Nanobody binders for the bovine secretory phospholipase A2 receptor

The target is the ricin B-type lectin domain of the secretory phospholipase A2 receptor from Bos taurus.

Target sequence: KGIFIIQSENLEKCIQASKSTLTLENCKPPNKYMLWKWVSNHRLFNIGGSGCLGLNVSSPEQPLSIYECDSTHVSLKW

Starting nanobody, numbered sequentially rather than by an antibody scheme: QVQLVESGGGLVQAGGSLRLSCAASGRDFSILLMGWYRQAPGKQRELVAAIMSDGRINYGDFVKGRFTISRGNAKNTVYLQMNSLSVEDTAVYYCAAIIINLDIPPSSGNNFRLYWGQGTQVTVSS

Computed backbone of the complex, before any changes:
Amino acid sequence: KGIFIIQSENLEKCIQASKSTLTLENCKPPNKYMLWKWVSNHRLFNIGGSGCLGLNVSSPEQPLSIYECDSTHVSLKW
Amino acid sequence: QVQLVESGGGLVQAGGSLRLSCAASGRDFSILLMGWYRQAPGKQRELVAAIMSDGRINYGDFVKGRFTISRGNAKNTVYLQMNSLSVEDTAVYYCAAIIINLDIPPSSGNNFRLYWGQGTQVTVSS
Repeated sequence: KGIFIIQSENLEKCIQASKSTLTLENCKPPNKYMLWKWVSNHRLFNIGGSGCLGLNVSSPEQPLSIYECDSTHVSLKW
Repeated sequence: QVQLVESGGGLVQAGGSLRLSCAASGRDFSILLMGWYRQAPGKQRELVAAIMSDGRINYGDFVKGRFTISRGNAKNTVYLQMNSLSVEDTAVYYCAAIIINLDIPPSSGNNFRLYWGQGTQVTVSS
């Protein structure tokens, strides 16, 4: 347990990791790329993408993406 | 487009309390996460508290039960109740939100961005 989907209230869509970006896709059928889990040190892990939600600190105006969960150039704590 | 407006900072004696507020305003957006980070001089910005759209809450390790984040009746507002303040809590406190921009096609990959407020100074005197 502890694995969940994140559903957008306004669009009935789920947050999915797609390569190096995040998208909103139909929640049904669910797939591993829209499954998330909290892991240690306040990091949010995506099952299918095998990485953590983050923001590149050198380019903070860029969209959020999935990064290695031990990255040192990325803000990973949420 | 989307603005985060903070309030509630100021000067307080050690042991005292403050309540910070932050409201997101704008059009065509949804909030994935909203919360507070702080930065003291010479230190890195660190997580204080954050609340996910599904209600999950995370606190920084240093909070140790002293602060409580909550969401207002309007889901675009969060509060940080700060109790038992000490000199080590002196910092600029920033509201932050992960915003989903609804006027961009959902599959574009550009929908999800982090927004920051201007910051509010909290100063704890001994």

All structures and outcomes here are computed predictions, plausible but untested by experiment.

1. How does the starting nanobody respond to A50I and S53I in CDR2 together with I98W in CDR3? Result: The modelled interaction is about as strong as before, and the edits are dropped. The binder adopts a different pose, in which its I50 meets target V57 and its I53 has no stable partner. W98 gives up target W78, keeps L64, and gains L55, P63 and a hydrogen bond to the P60 backbone.

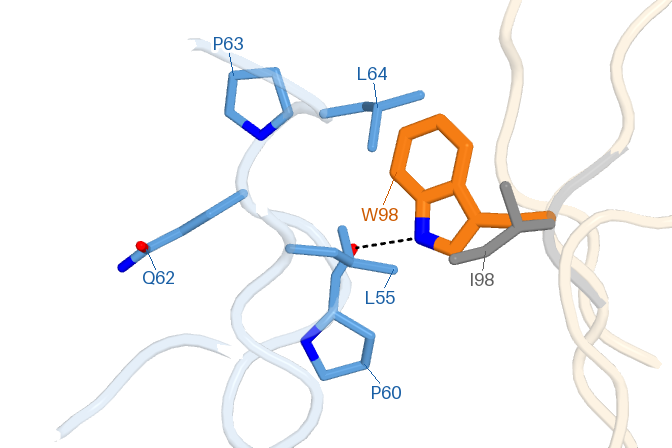
I98W near target L55, P60, P63 and L64, with the old binder overlaid on the new pose (old side chain gray, new orange, target residues blue). Here and below, any dashes link polar atoms that lie close in one sampled model; the text follows the consensus of the predictions, so the two can differ.

2. What do the CDR3 edits G109P and N110G do? Result: This mutant comes out slightly ahead in the prediction and becomes the best design so far. Both positions only graze the target, around T21 and P63, before and after. Contacts do not explain the gain, though a proline-glycine pair may favor a suitable turn in the loop.

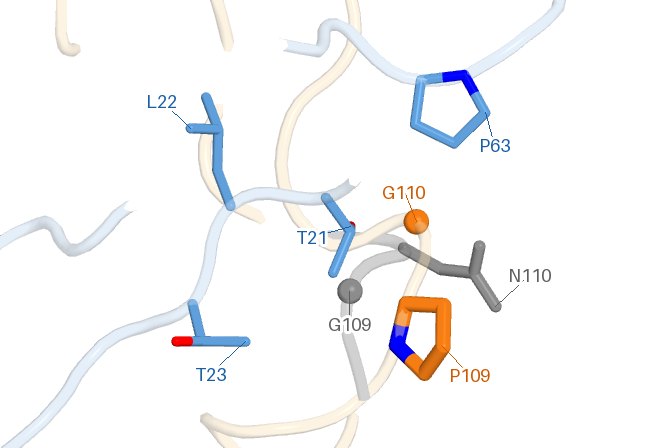
G109P and N110G beside target T21, L22, T23 and P63.

3. What follows from S30N in CDR1 with I98L and R113Q in CDR3? Result: Predicted binding hardly changes, so the edits are left behind. The pose shifts, and binder residue 30 moves its hydrogen bond from target N10 to the E9 backbone. L98 still lies against target L64 and W78, while Q113 loses the arginine's contacts with target E61 and P63. New framework contacts may offset the losses.

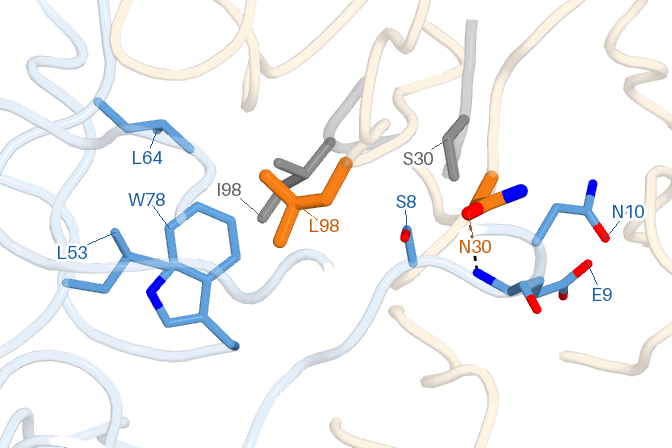
S30N and I98L with target S8, E9, N10, L64 and W78.

4. How does R56S in CDR2 fare alongside I98V and F112L in CDR3? Result: The mutant is expected to be a weaker binder and is discarded. Serine lacks the long side chain that R56 lays against target F4 and W38. V98 keeps its partners, but L112 loses target L22, T23 and L24. Reduced nonpolar contact is a plausible cause, although no single edit can be blamed.

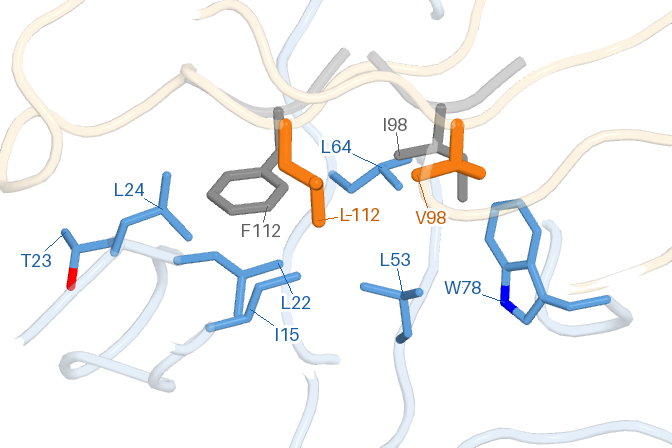
F112L and I98V among target I15, L22, T23, L24, L64 and W78.

5. What happens when CDR3 takes S107G and N111P? Result: The modelled interaction gets weaker, and neither edit is kept. Glycine removes the hydroxyl that bonds to target E25, although its backbone now bonds to L24 and E25. Binder P106 loses its own backbone bond to target L24, and P111 only brushes target P63. Either edit could be disturbing the loop's shape.

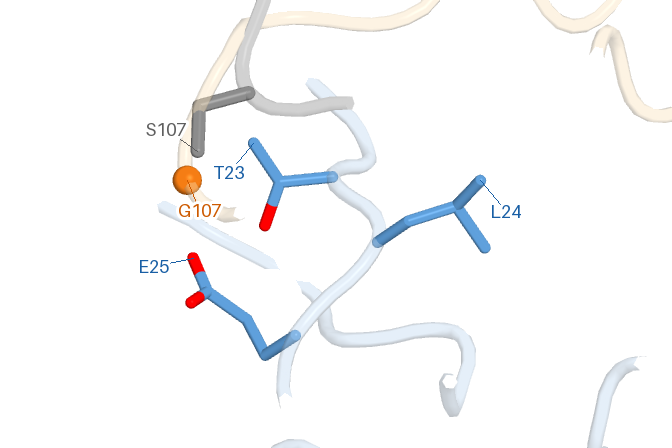
S107G next to target T23, L24 and E25.

6. What is the effect of L114A alone, late in CDR3? Result: The prediction puts it level with the best design so far, which stays in place. Alanine still reaches target L55 but no longer W78. Other binder residues also cover that tryptophan, which may make the leucine dispensable in this setting.

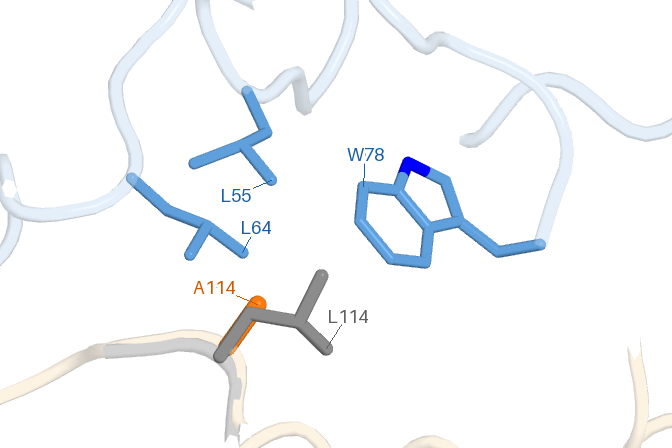
L114A with target L55, L64 and W78.

7. Where does a mutant with S53I in CDR2 and G110R and F112L in CDR3 land? Result: It comes out behind in the prediction and is set aside. R110 gains contact with target P63, but I53 finds no lasting partner and L112 loses target T23 and L24. The pose also shifts, breaking the hydrogen bond from framework Y37 to the target K77 backbone. The three edits' effects cannot be separated.

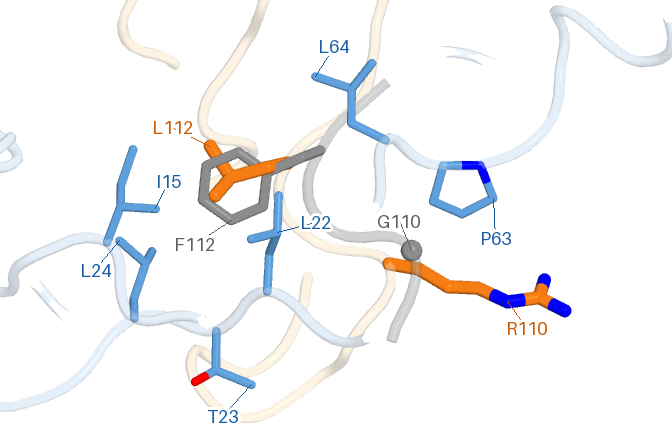
F112L and G110R near target I15, L22, T23, L24, P63 and L64.

8. How do two aromatic edits in CDR2, D54W and N58Y, turn out? Result: A far weaker binder is expected, and both are rejected. Beforehand, N58 rests on target W38 and hydrogen-bonds to the W78 backbone, while D54 skims target F4. The mutant cannot be placed reliably on the target, so crowding by the larger rings is only a guess.

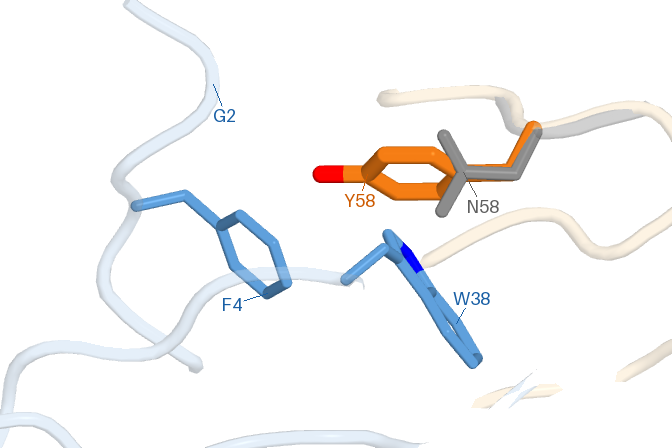
N58Y near target G2, F4 and W38, with the old binder overlaid on the new pose.

9. What comes of M52T and D54G in CDR2 combined with F112L in CDR3? Result: The modelled interaction gets much stronger, and all three edits enter the best design so far. T52 keeps target W38 but loses I6, G54 makes no steady contact, and L112 retains target I15 and its backbone bond to L64. The gains lie elsewhere: binder S30 and L32 engage target S8, and binder S53 bonds to the target Q7 backbone. Smaller CDR2 side chains may let these loops settle closer. F112L also appears in two mutants predicted to be weaker, so it cannot be assumed helpful by itself.

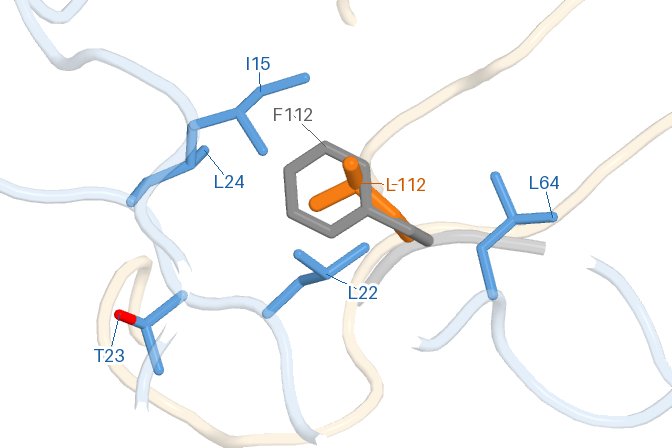
F112L among target I15, L22, T23, L24 and L64.

10. What does L32M in CDR1 do to this design? Result: The two versions are about even in the prediction, so leucine stays. Methionine keeps target I6, S8 and I15 and adds Q7. However, binder S30 loses its hydrogen bond to target S8, and binder K75 its salt bridge to target E9, perhaps cancelling the gains.

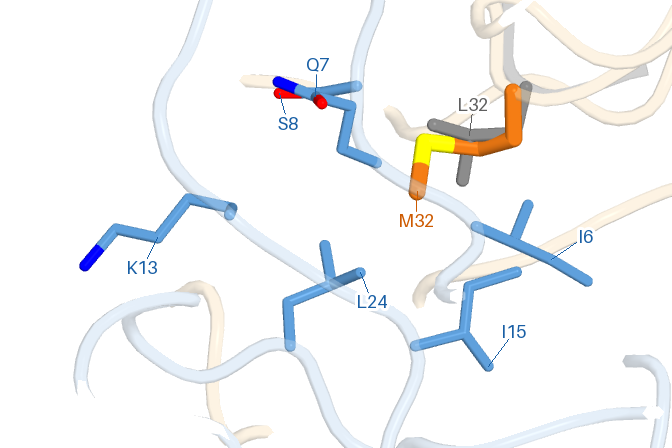
L32M beside target I6, Q7, S8 and I15.

11. How do S53Q in CDR2 and L102V in CDR3 compare with the best design so far? Result: Expected binding is much the same, and neither is adopted. Glutamine exchanges a hydrogen bond to the target Q7 backbone for contact with E9, while the shorter valine scarcely reaches target L11. Neither original contact appears indispensable.

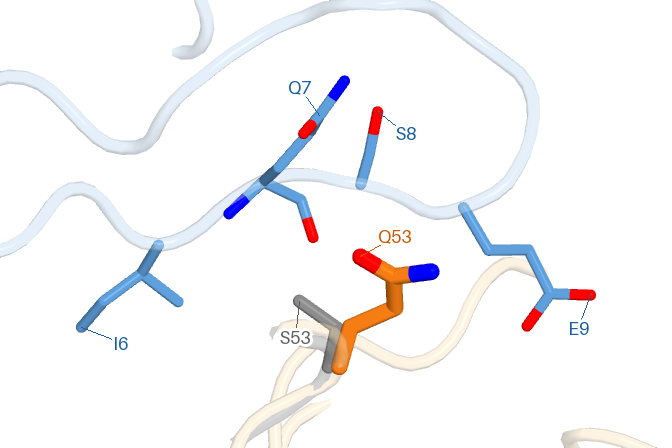
S53Q with target I6, Q7, S8 and E9.

12. What happens with R56F alone in CDR2? Result: The modelled interaction holds steady, and arginine is retained. Both side chains lie against target F4. This suggests that the position supplies mainly contact surface, with little need for a positive charge.

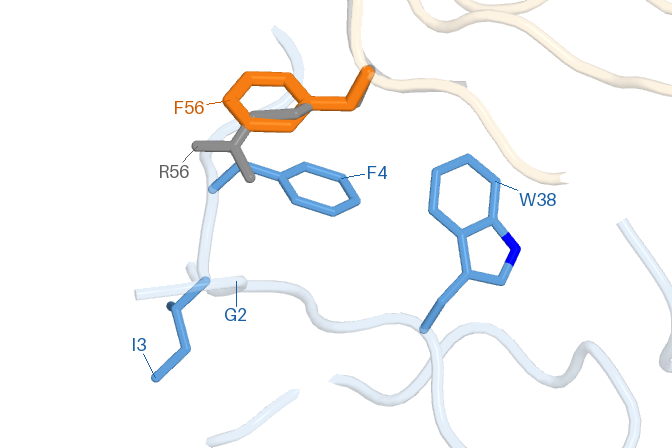
R56F near target G2, I3, F4 and W38.

13. How does the single CDR3 edit I100T fare? Result: It comes out ahead in the prediction and joins the best design so far. Threonine sits against target L24 just as isoleucine does, and binder L112 gains contact with target L22. The benefit belongs to this edit, but the contacts explain little; a smaller, more polar side chain may let the loop fit more closely.

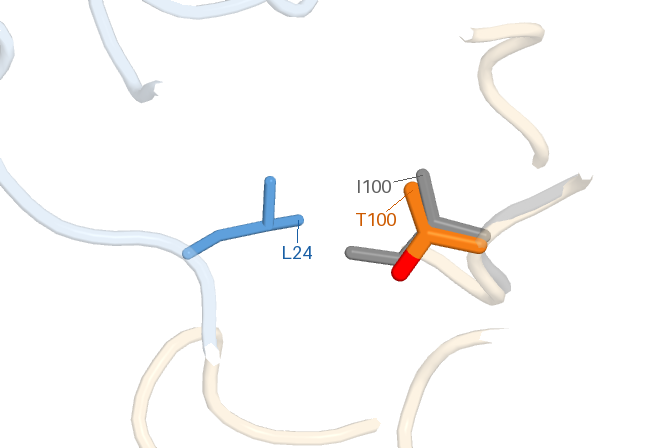
I100T beside target L24.

14. What is the outcome of S107G, P109G and L114A, all in CDR3? Result: The modelled interaction weakens, so the edits go no further. Position 107 loses its hydrogen bond to target E25, position 109 leaves target T21, and position 114 loses its firm contact with target L55 and W78. Binder P106 also lets go of target K13 and L24, suggesting a general loosening of the loop.

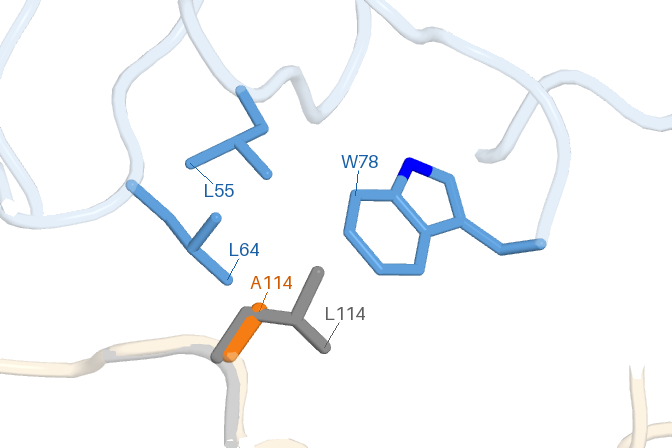
L114A near target L55, L64 and W78.

15. What does L32I in CDR1 change? Result: Predicted strength is essentially unchanged, and leucine remains. Isoleucine keeps target S8 and I15 but loses I6 and Q7. Nearby, binder F29 and S30 gain hydrogen bonds to the target loop at E9 and N10, which may compensate.

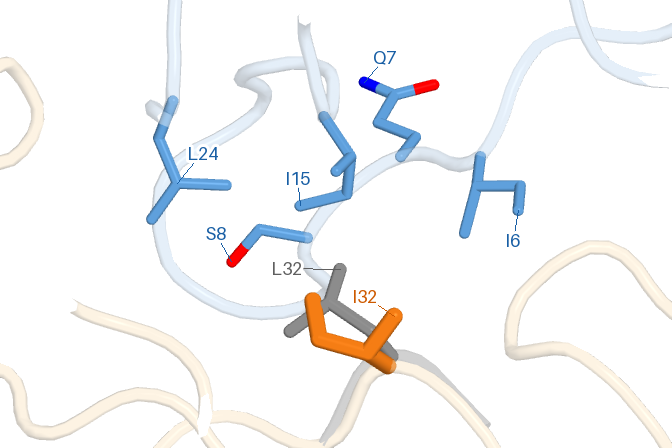
L32I with target I6, Q7, S8, I15 and L24.

16. How does S30T in CDR1 perform with I98F and P106Y in CDR3? Result: This mutant falls behind in the prediction and is dropped. F98 adds target L53, but Y106 abandons target L24, including the backbone bond, and lies against L11 and K13. T30 trades hydrogen bonds to target S8 and N10 for one to the E9 backbone, and binder S107 loses target E25. These losses may outweigh the added aromatic contact.

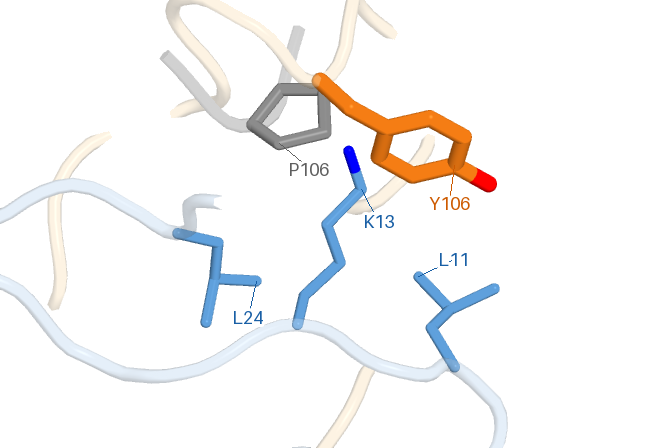
P106Y near target L11, K13 and L24.

17. What do P109G and L114A do in CDR3 when S107 is left in place? Result: The mutant is expected to bind more weakly and is not kept. G109 leaves target T21, and A114 only grazes target L55 and L64. Since L114A is neutral in mutant 6, suspicion falls on losing the rigid proline, although that earlier comparison uses a different background.

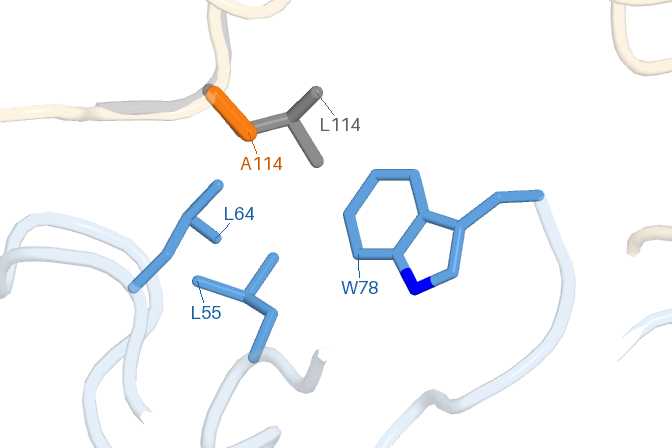
L114A alongside target L55, L64 and W78.

18. What results from S30R in CDR1 with P106V and L112R in CDR3? Result: It comes out far behind in the prediction, and the edits are discarded. No dependable pose emerges, so the new contacts are unknown. Placing a charge where L112 meets the nonpolar target residues I15 and L22 could be costly. So could disturbing S30 at target S8 and N10, or P106 at target K13 and L24.

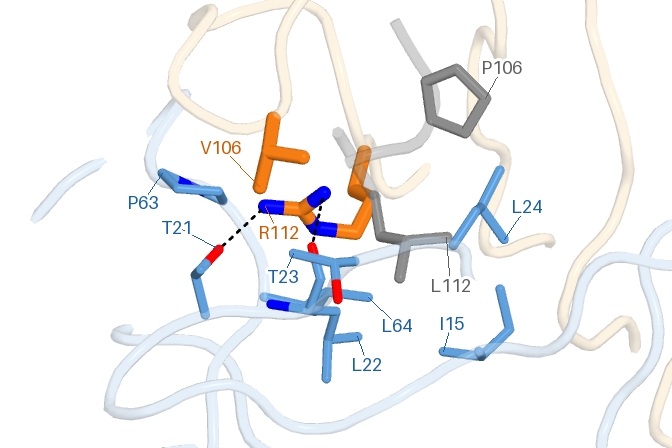
L112R and P106V with target I15, L22, L24, P63 and L64.

19. What does the CDR3 edit S107G do on its own? Result: The modelled interaction gets weaker, so serine stays. The hydrogen bond to target E25 disappears, and contacts change as far away as CDR1 and CDR2. Loss of the hydroxyl, added flexibility or both may be responsible, and the same edit may contribute to the outcomes of mutants 5 and 14.

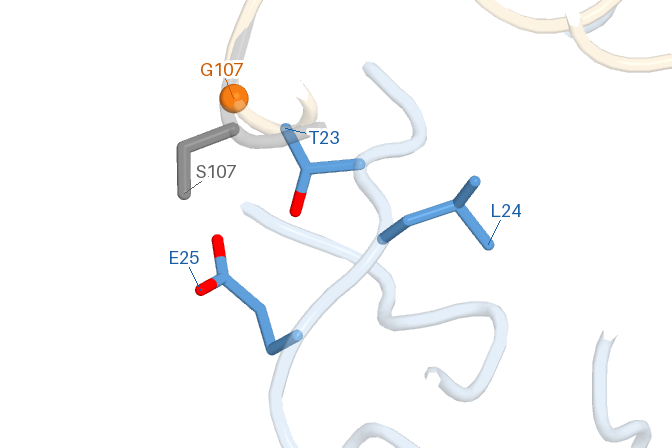
S107G beside target T23, L24 and E25.

The best design overall is mutant 13, which carries M52T, D54G, I100T, G109P, N110G and F112L. It is expected to be a much stronger binder than the starting nanobody, and its interface is predicted with confidence.

Final sequence: QVQLVESGGGLVQAGGSLRLSCAASGRDFSILLMGWYRQAPGKQRELVAAITSGGRINYGDFVKGRFTISRGNAKNTVYLQMNSLSVEDTAVYYCAAIITNLDIPPSSPGNLRLYWGQGTQVTVSS

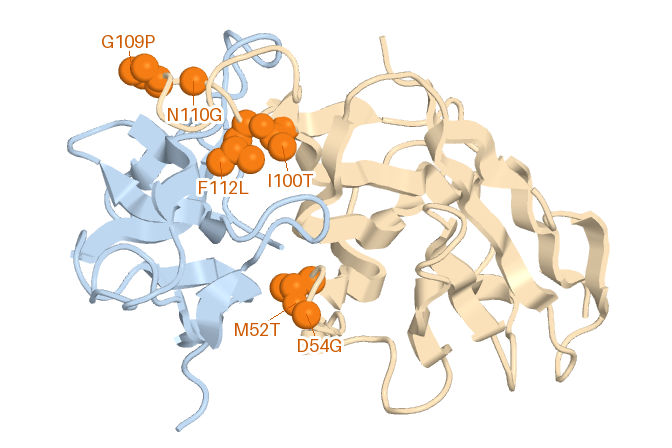
The final complex, with the target pale blue, the binder pale orange and side chains that differ from the start as orange spheres.

The predictions favor a binder whose CDR3 covers the target's nonpolar surface with medium-sized hydrophobic side chains: I98 on target L64 and W78, L112 on target I15 and L22, and the apparently more forgiving L114 on target L55 and W78. Backbone hydrogen bonds tie P106 to target L24 and L112 to target L64. Single edits give the clearest preferences, namely serine over glycine at 107, facing target E25, and threonine over isoleucine at 100. The proline-glycine pair at 109 and 110 brings a slight predicted gain.

In CDR1 and CDR2, the favored design has small residues at 52 and 54, with serines at 30 and 53 bonding to target Q7, S8 and N10. Position 32 accepts leucine, methionine or isoleucine against target I15, and position 56 accepts arginine or phenylalanine against target F4. Binder N58 and framework Y37 and L47 extend the interface over target W38, H42, K77 and W78.

The predictions argue against glycine at binder position 107. They also disfavor combinations that put glycine back at 109, replace P106, add a charge at 112, or place large aromatic rings at both 54 and 58, although those edits are never assessed singly.